The target was a thioredoxin-like fold domain-containing protein from bacteria, and the sequence used may be one domain of it. Target sequence: MEIKVLGTGCPNCVTLEKRVQKAVKDSGIIANINKVEDIEKIMEYDVMSTPALVIDEKVLIKGRVPSVDEIKELLNSKVISFNRNA

The site combined a helix, which presented Ile39, Glu40, Ile42 and Met43, with nearby loops that contributed Thr8, Gly9, Cys10, Glu37, Asp38 and the stretch from Asp46 to Thr50. It therefore offered a greasy centre of isoleucine and methionine with acidic side chains around it.

The binder was a 92-residue minibinder. Starting sequence: PSEEELRERVERMLFETELEALREVARERLSRRDKRELRRILRRIRRFFRDFFNELLDRRGYVSEREIRKVRRVYRLFLKRVIREFVRERNQ

It met the target through its second and third helices. On helix 2, Ile45, Phe48, Phe49 and Phe52 covered the nonpolar centre, while Glu55 and Arg59 reached target Thr8. On helix 3, Val74 and Phe78 added nonpolar contact, and Lys70, Arg73 and Arg81 formed salt bridges with target Asp38, Glu40 and Asp46. The first helix made no consistent contact with the target.

Every gain, loss or neutral effect reported here, like every structure, was a computational estimate and not a measurement. Each variant was compared with the best design so far.

## Valine 10, arginine 46, leucine 56 and tyrosine 62

The first variant carried four mutations: valine 10 to isoleucine, arginine 46 to phenylalanine, leucine 56 to glutamate and tyrosine 62 to arginine. The complex formed by the target and this binder was predicted to be much looser than with the best design so far, which was kept. None of the four positions had a substantial contact with the target before or after; Leu56 only grazed target Thr8, as did its replacement. The one recorded loss was indirect, since the unmutated Phe52 no longer touched target Ile42. Placing a charge at position 56 may have disturbed the binder itself, but the contacts do not settle the cause.

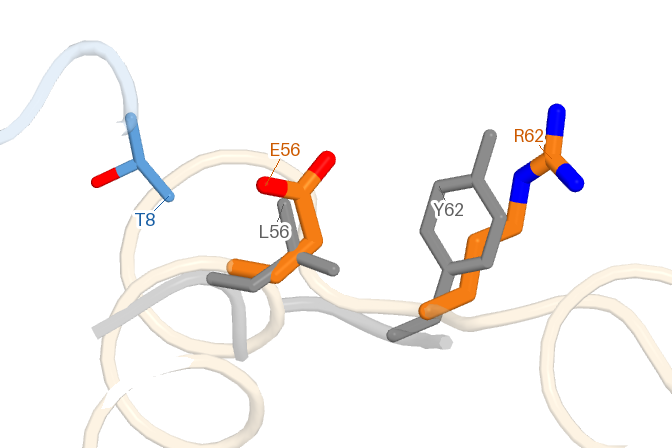
Close-up of leucine 56 to glutamate and tyrosine 62 to arginine, with the old side chains in gray, the new ones in orange and target Thr8 in blue. The close-ups each come from a single predicted structure, whose polar contacts are dashed; the text counts only contacts that most of the models share.

## Isoleucine 45, phenylalanine 52 and arginine 59

This variant combined isoleucine 45 to alanine, phenylalanine 52 to tyrosine and arginine 59 to lysine, all on helix 2. Relative to the best design so far, these mutations were predicted to make a better binder of the target, and they were carried forward. Ala45 kept only a slight touch on target Met48, where Ile45 had packed. Tyr52 still covered target Thr8 and Ile39 and gained hydrogen bonds to the backbone of Glu37 and Ile39, but gave up Ile42. Lys59 retained its hydrogen bond to the backbone of Thr8 and its salt bridge with Glu37, while losing contact with Gly9. The new polar contacts of tyrosine may have helped, although the three mutations were not separated.

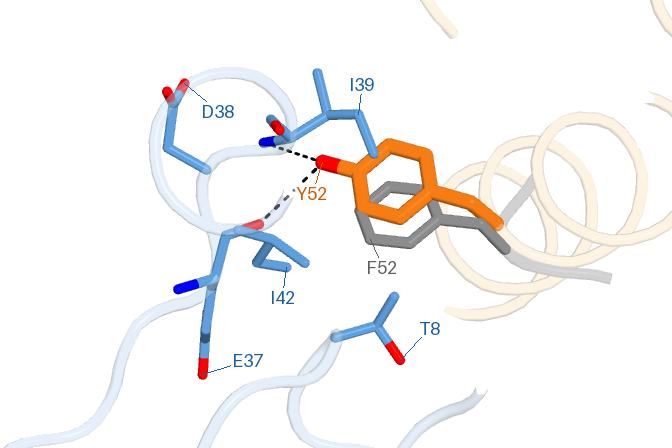
Close-up of phenylalanine 52 to tyrosine, with target Thr8, Glu37, Asp38, Ile39 and Ile42.

## Glutamate 5, arginine 32, asparagine 54 and lysine 59

Here glutamate 5 became aspartate, arginine 32 became glutamate, asparagine 54 became glutamine and lysine 59 became arginine. Under this variant, interaction with the target was predicted to be disfavoured, by a clear but not drastic amount, and the mutations were dropped. Positions 5, 32 and 54 had no consistent target contact in either version. Arg59 preserved what Lys59 had done, bonding to the backbone of target Thr8 and pairing with Glu37. The only change seen at the interface was that binder Lys70 no longer rested against target Ile39, which seems too little to account for the result with confidence.

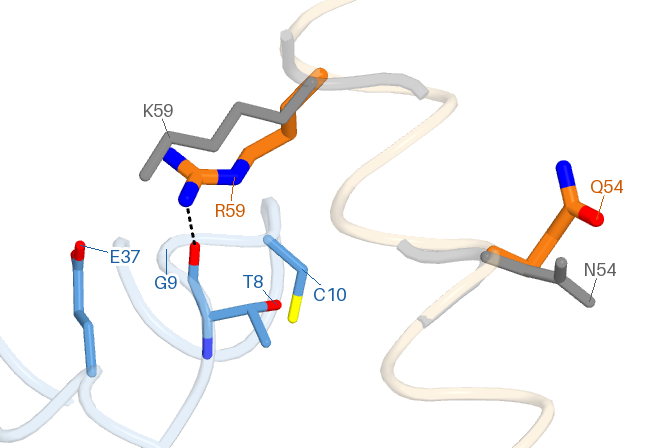
Close-up of lysine 59 to arginine and asparagine 54 to glutamine, with target Thr8, Gly9, Cys10 and Glu37.

## Arginine 46, leucine 56 and glutamate 65

The mutations were arginine 46 to lysine, leucine 56 to lysine and glutamate 65 to glutamine. The complex with this binder was predicted to be much looser than with the best design so far, which remained in place. None of the three residues made consistent target contact, yet their neighbours shifted: Tyr52 lost its hydrogen bonds to the backbone of target Glu37 and Ile39, and Glu55 no longer packed against Thr8. Phe48 gained contact with Ile39. Exchanging nonpolar leucine for charged lysine is the largest chemical change of the three and may have upset the helix's surroundings, but no single mutation can be blamed.

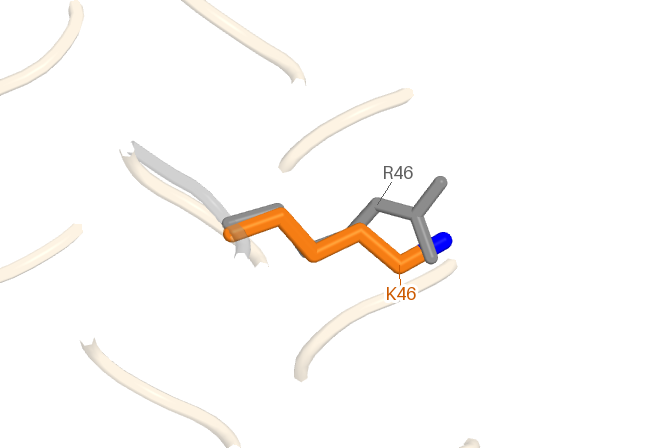
Close-up of arginine 46 to lysine, a position with no target residue close enough to be drawn.

## Arginine 44, phenylalanine 48 and glutamate 55

This variant brought together arginine 44 to glycine, phenylalanine 48 to isoleucine and glutamate 55 to phenylalanine. Relative to the best design so far, it was predicted to be a far poorer binder of the target, and it was set aside. Before the change, Arg44 lay against target Met48, Phe48 covered Met43, Met48, Ser49 and Thr50, and Glu55 packed on Thr8 and hydrogen-bonded to it. The model gave no trustworthy placement for the mutated binder, so its new contacts cannot be read. A plausible inference is that too much was removed at once: a broad aromatic ring, a long side chain and a polar partner for threonine.

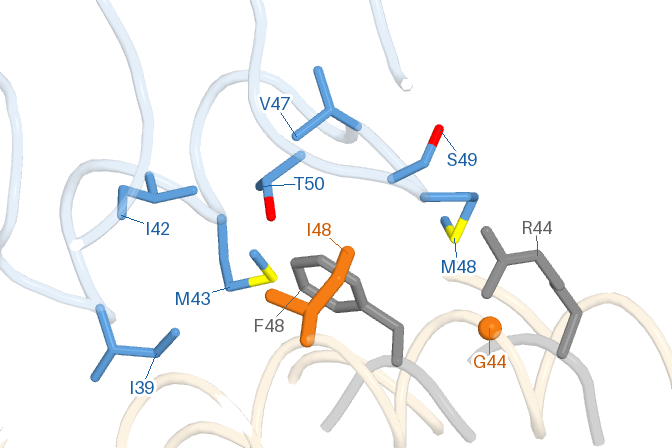
Close-up of phenylalanine 48 to isoleucine and arginine 44 to glycine, with target Ile39, Ile42, Met43, Val47, Met48, Ser49 and Thr50.

## Isoleucine 41, arginine 44, phenylalanine 48 and phenylalanine 49

Four helix 2 mutations were made together: isoleucine 41 to valine, arginine 44 to lysine, phenylalanine 48 to isoleucine and phenylalanine 49 to glutamine. Under this variant, interaction with the target was predicted to be strongly disfavoured, and the best design so far stood. Ile41 had made only a marginal contact with target Met48, whereas Phe48 and Phe49 together had covered Ile39, Met43 and the loop from Met48 to Thr50. Once again the binder's position could not be modelled reliably. The loss of two aromatic rings, one of them to a polar amide, probably weakened the nonpolar contact, though their separate shares are unknown.

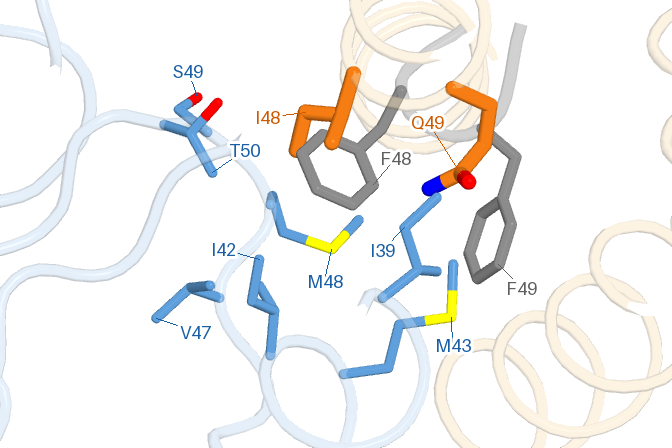
Close-up of phenylalanine 48 to isoleucine and phenylalanine 49 to glutamine, with target Ile39, Ile42, Met43, Val47, Met48, Ser49 and Thr50.

## Phenylalanine 49, glutamate 55 and arginine 73

The mutations were phenylalanine 49 to valine, glutamate 55 to glutamine and arginine 73 to tyrosine. The complex formed with this binder was predicted to be much looser than with the best design so far, which was retained. Val49 still met target Met43 but not Ile39. Gln55 held its hydrogen bond to Thr8 without packing there, and Tyr73 lost the salt bridge that Arg73 had made with Glu40. Nearby, Tyr52 and Lys59 lost their hydrogen bonds to the target's backbone. Smaller size at 49 and lost charge at 73 are both reasonable contributors.

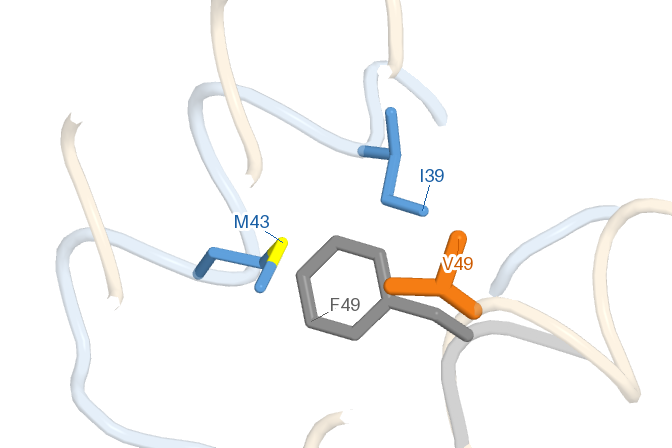
Close-up of phenylalanine 49 to valine, with target Ile39 and Met43.

## Arginine 12, arginine 44, lysine 59 and tyrosine 62

This variant held arginine 12 to glycine, arginine 44 to lysine, lysine 59 to arginine and tyrosine 62 to serine. Relative to the best design so far, these mutations were predicted to make an equivalent binder of the target, and they were not carried forward. Positions 12 and 62 had no consistent target contact. Lys44 stayed against target Met48, as Arg44 had. Arg59 kept the hydrogen bond to the backbone of Thr8 and the salt bridge with Glu37, and also packed on Thr8 and Gly9. Both exchanges at the interface preserved positive charge, which fits the neutral result.

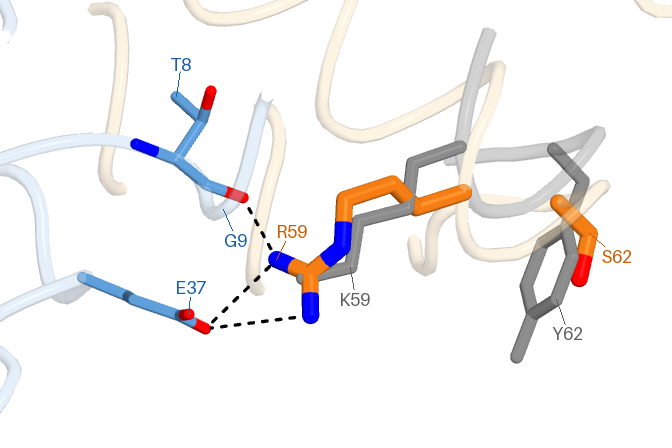
Close-up of lysine 59 to arginine and tyrosine 62 to serine, with target Thr8, Gly9 and Glu37.

## Phenylalanine 49, tyrosine 52 and glutamate 55

Here phenylalanine 49 became histidine, tyrosine 52 became tryptophan and glutamate 55 became methionine. Under this variant, interaction with the target was predicted to be strongly disfavoured, so the mutations were discarded. His49 still touched target Ile39 and Met43. Trp52 covered Thr8 and Ile39 and kept a hydrogen bond to the backbone of Glu37, but not the one to Ile39. Met55 packed on Thr8 and Cys10 in place of glutamate's hydrogen bond to Thr8. Most contacts thus survived in name; the more polar ring at 49 and the lost polar partner at 55 may have made them less favourable.

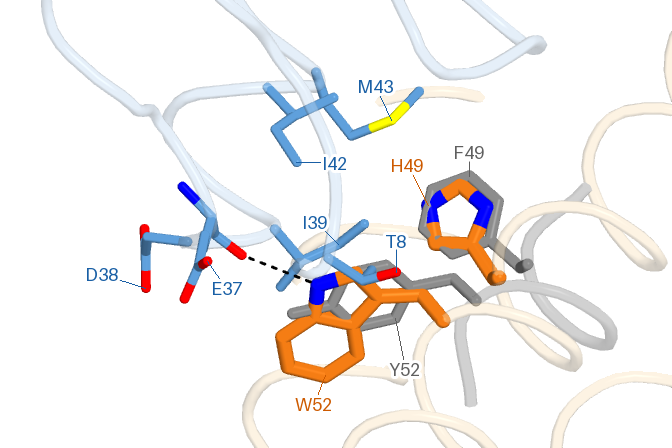
Close-up of tyrosine 52 to tryptophan and phenylalanine 49 to histidine, with target Thr8, Glu37, Asp38, Ile39, Ile42 and Met43.

## Lysine 59, arginine 73, valine 74 and phenylalanine 78

The variant joined lysine 59 to asparagine, arginine 73 to lysine, valine 74 to isoleucine and phenylalanine 78 to histidine. The complex with this binder was predicted to be much looser than with the best design so far, which was kept. Asn59 still bonded to the backbone of target Thr8 but, being uncharged, lost the salt bridge with Glu37. Lys73 no longer reached Glu40. Ile74 touched only Glu40, where Val74 had also covered Ile39 and Met43, and His78 lost contact with Asp46. Fewer charge pairs and less nonpolar contact probably acted together.

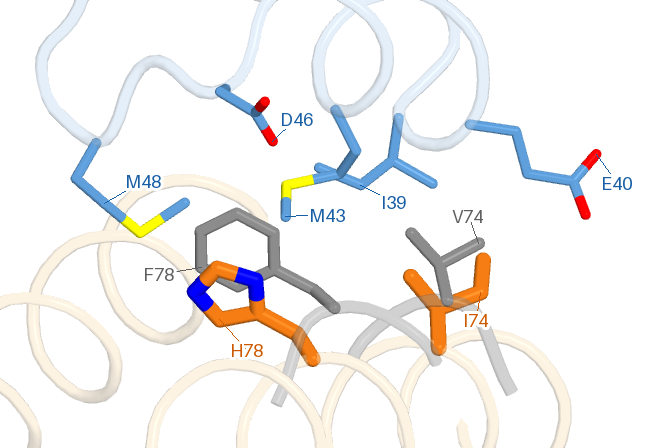
Close-up of valine 74 to isoleucine and phenylalanine 78 to histidine, with target Ile39, Glu40, Met43, Asp46 and Met48.

## Arginine 44, alanine 45, arginine 73 and phenylalanine 78

The mutations were arginine 44 to threonine, alanine 45 to glutamine, arginine 73 to histidine and phenylalanine 78 to leucine. Relative to the best design so far, they were predicted to make a far poorer binder of the target, and none was adopted. Thr44 lost the contact with target Met48, while Gln45 gained one there. His73 no longer paired with Glu40. Leu78 met only Met48, where Phe78 had also reached Met43 and Asp46, and Arg81 lost a hydrogen bond to the backbone of Met43. The smaller, non-aromatic side chain at 78 may have contributed.

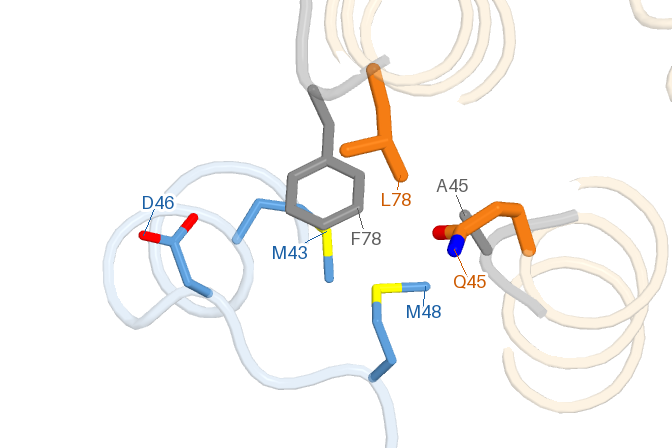
Close-up of phenylalanine 78 to leucine and alanine 45 to glutamine, with target Met43, Asp46 and Met48.

## Alanine 45, phenylalanine 49, glutamate 55 and arginine 73

This variant contained alanine 45 to phenylalanine, phenylalanine 49 to tyrosine, glutamate 55 to aspartate and arginine 73 to phenylalanine. Under it, interaction with the target was predicted to be strongly disfavoured, and the best design so far was unchanged. Ala45 had barely met target Met48, Phe49 had covered Ile39 and Met43, Glu55 had held Thr8 and Arg73 had paired with Glu40. The mutated complex had no dependable modelled arrangement. Bulk at 45, a hydroxyl at 49, a shorter acid at 55 and a lost charge at 73 are all possible causes.

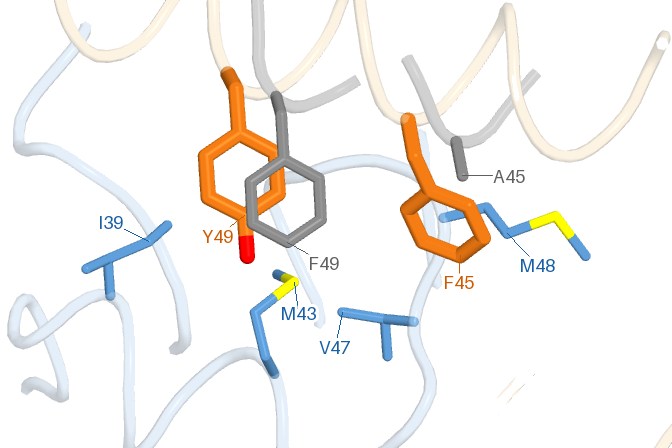
Close-up of phenylalanine 49 to tyrosine and alanine 45 to phenylalanine, with target Ile39, Met43, Val47 and Met48.

## Glutamate 8, arginine 9, tyrosine 52 and valine 71

Here glutamate 8 became arginine, arginine 9 became glutamine, tyrosine 52 became phenylalanine and valine 71 became leucine. The complex formed by the target and this binder was predicted to be tighter than with the best design so far, and all four mutations were carried forward. Positions 8 and 9 had no consistent target contact. Phe52, the residue of the starting design, gave up tyrosine's backbone hydrogen bonds but covered target Ile42 as well as Thr8 and Ile39. Leu71 newly packed on Ile39, although Lys70 left it. Greater nonpolar contact with the isoleucines is a likely reason, but the mutations were not tested apart.

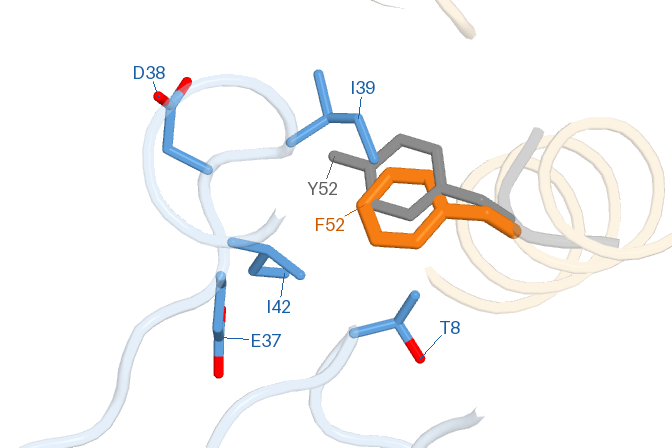
Close-up of tyrosine 52 to phenylalanine, with target Thr8, Glu37, Asp38, Ile39 and Ile42.

## Arginine 44, phenylalanine 48, phenylalanine 52 and valine 74

The four mutations were arginine 44 to glutamine, phenylalanine 48 to methionine, phenylalanine 52 to valine and valine 74 to leucine. Relative to the best design so far, they were predicted to make a far poorer binder of the target, and they were rejected. Arg44 now only brushed target Met48, but Phe48, Phe52 and Val74 together covered Thr8, Ile39, Glu40, Ile42, Met43 and the loop from Met48 to Thr50. No reliable placement was modelled after the change. All the replacements at these three positions were nonpolar, so the loss of two aromatic rings may matter more than greasiness alone.

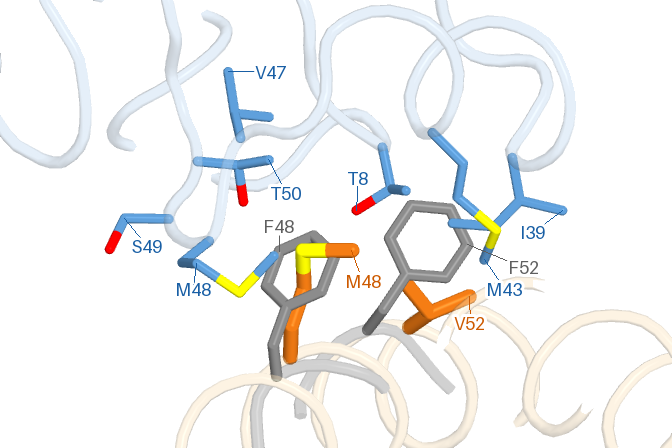
Close-up of phenylalanine 48 to methionine and phenylalanine 52 to valine, with target Thr8, Ile39, Met43, Val47, Met48, Ser49 and Thr50.

## Glutamate 3, glutamate 16 and glutamate 28

This variant changed glutamate 3 to proline, glutamate 16 to arginine and glutamate 28 to glutamine. Under it, interaction with the target was predicted to be essentially unaffected, and the best design so far was left as it was. Positions 3 and 16 lay on helix 1 and position 28 in a loop, and none met the target consistently before or after. Their distance from the interface fits the neutral result, even though two of the mutations removed a negative charge and the third reversed one.

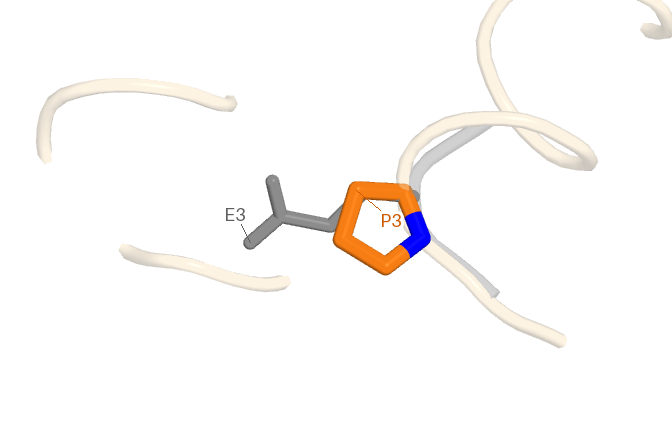
Close-up of glutamate 3 to proline, a position with no target residue close enough to be drawn.

## Arginine 50, lysine 59, tyrosine 62 and leucine 71

The mutations were arginine 50 to phenylalanine, lysine 59 to arginine, tyrosine 62 to arginine and leucine 71 to phenylalanine. The complex with this binder was predicted to be no different from that of the best design so far, which was not replaced. Positions 50 and 62 had no consistent target contact. Arg59 kept lysine's hydrogen bond to the backbone of target Thr8 and its salt bridge with Glu37, adding contact with Thr8 and Gly9. Phe71 packed on Ile39 just as Leu71 had. Retained charge at 59 and retained nonpolar character at 71 are consistent with the outcome.

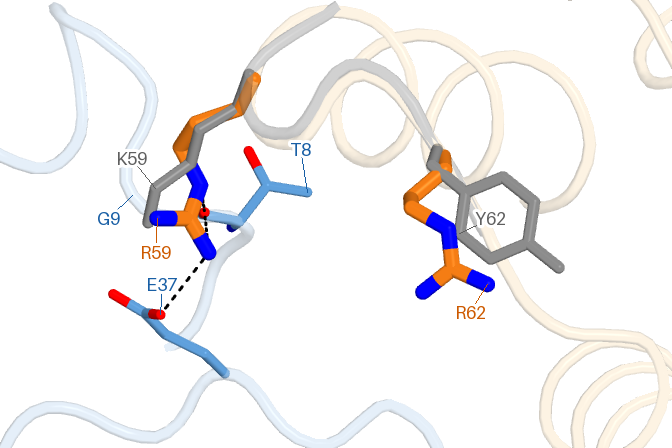
Close-up of lysine 59 to arginine and tyrosine 62 to arginine, with target Thr8, Gly9 and Glu37.

## The final design

The overall best design was the one reached with the mutations at positions 8, 9, 52 and 71. It differed from the starting binder by glutamate 8 to arginine, arginine 9 to glutamine, isoleucine 45 to alanine, arginine 59 to lysine and valine 71 to leucine, and it was predicted to bind far better than that binder. Final sequence: PSEEELRRQVERMLFETELEALREVARERLSRRDKRELRRILRRARRFFRDFFNELLDKRGYVSEREIRKLRRVYRLFLKRVIREFVRERNQ

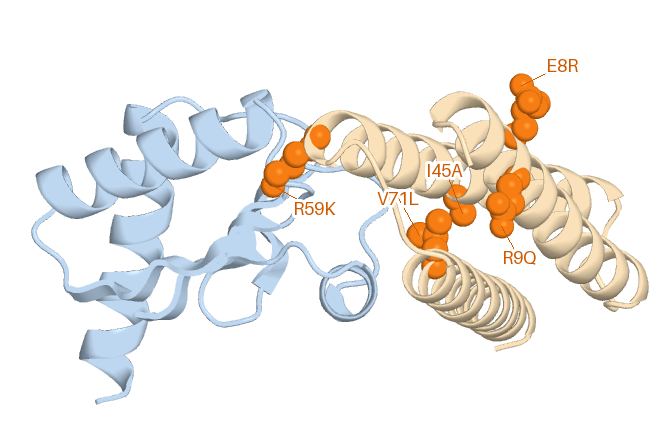
The whole final complex, with the target in pale blue, the binder in pale orange and the side chains that differ from the start as orange spheres.

## What this target wants from a binder

The predictions favoured a nonpolar, largely aromatic surface facing the target's Ile39, Ile42, Met43 and Met48. Binder positions 48, 49 and 78 were best left as phenylalanine: every variant that replaced one of them was predicted to be far worse, whether the newcomer was aliphatic, polar or another ring, although other mutations were always present. Position 52 accepted phenylalanine or tyrosine within improved designs, while tryptophan and valine appeared only in much poorer ones. Valine suited position 74, and leucine or phenylalanine served at 71 against target Ile39.

Around that centre, the predictions favoured charge that matched the target's acids. Position 59 needed a positive side chain, lysine or arginine, to pair with target Glu37 and bond to the backbone of Thr8. Arginine at 73 paired with Glu40, and even lysine there lost that contact. Lys70 and Arg81 paired with Asp38 and Asp46 but were never mutated, so their importance remains untested. Glutamate at 55 was the favoured partner for Thr8, since all its replacements fell in much poorer variants.

Less obvious positions also deserved care. Alanine was accepted at 45, whereas phenylalanine and glutamine there came with large predicted losses. Charged residues at 56 did too, despite its negligible target contact. Because mutations were grouped, these remain cautions and not proven causes. Several positions away from the interface, including 3, 12, 16 and 28, tolerated change in the predictions, and offer safer places for adjustment than the aromatic centre.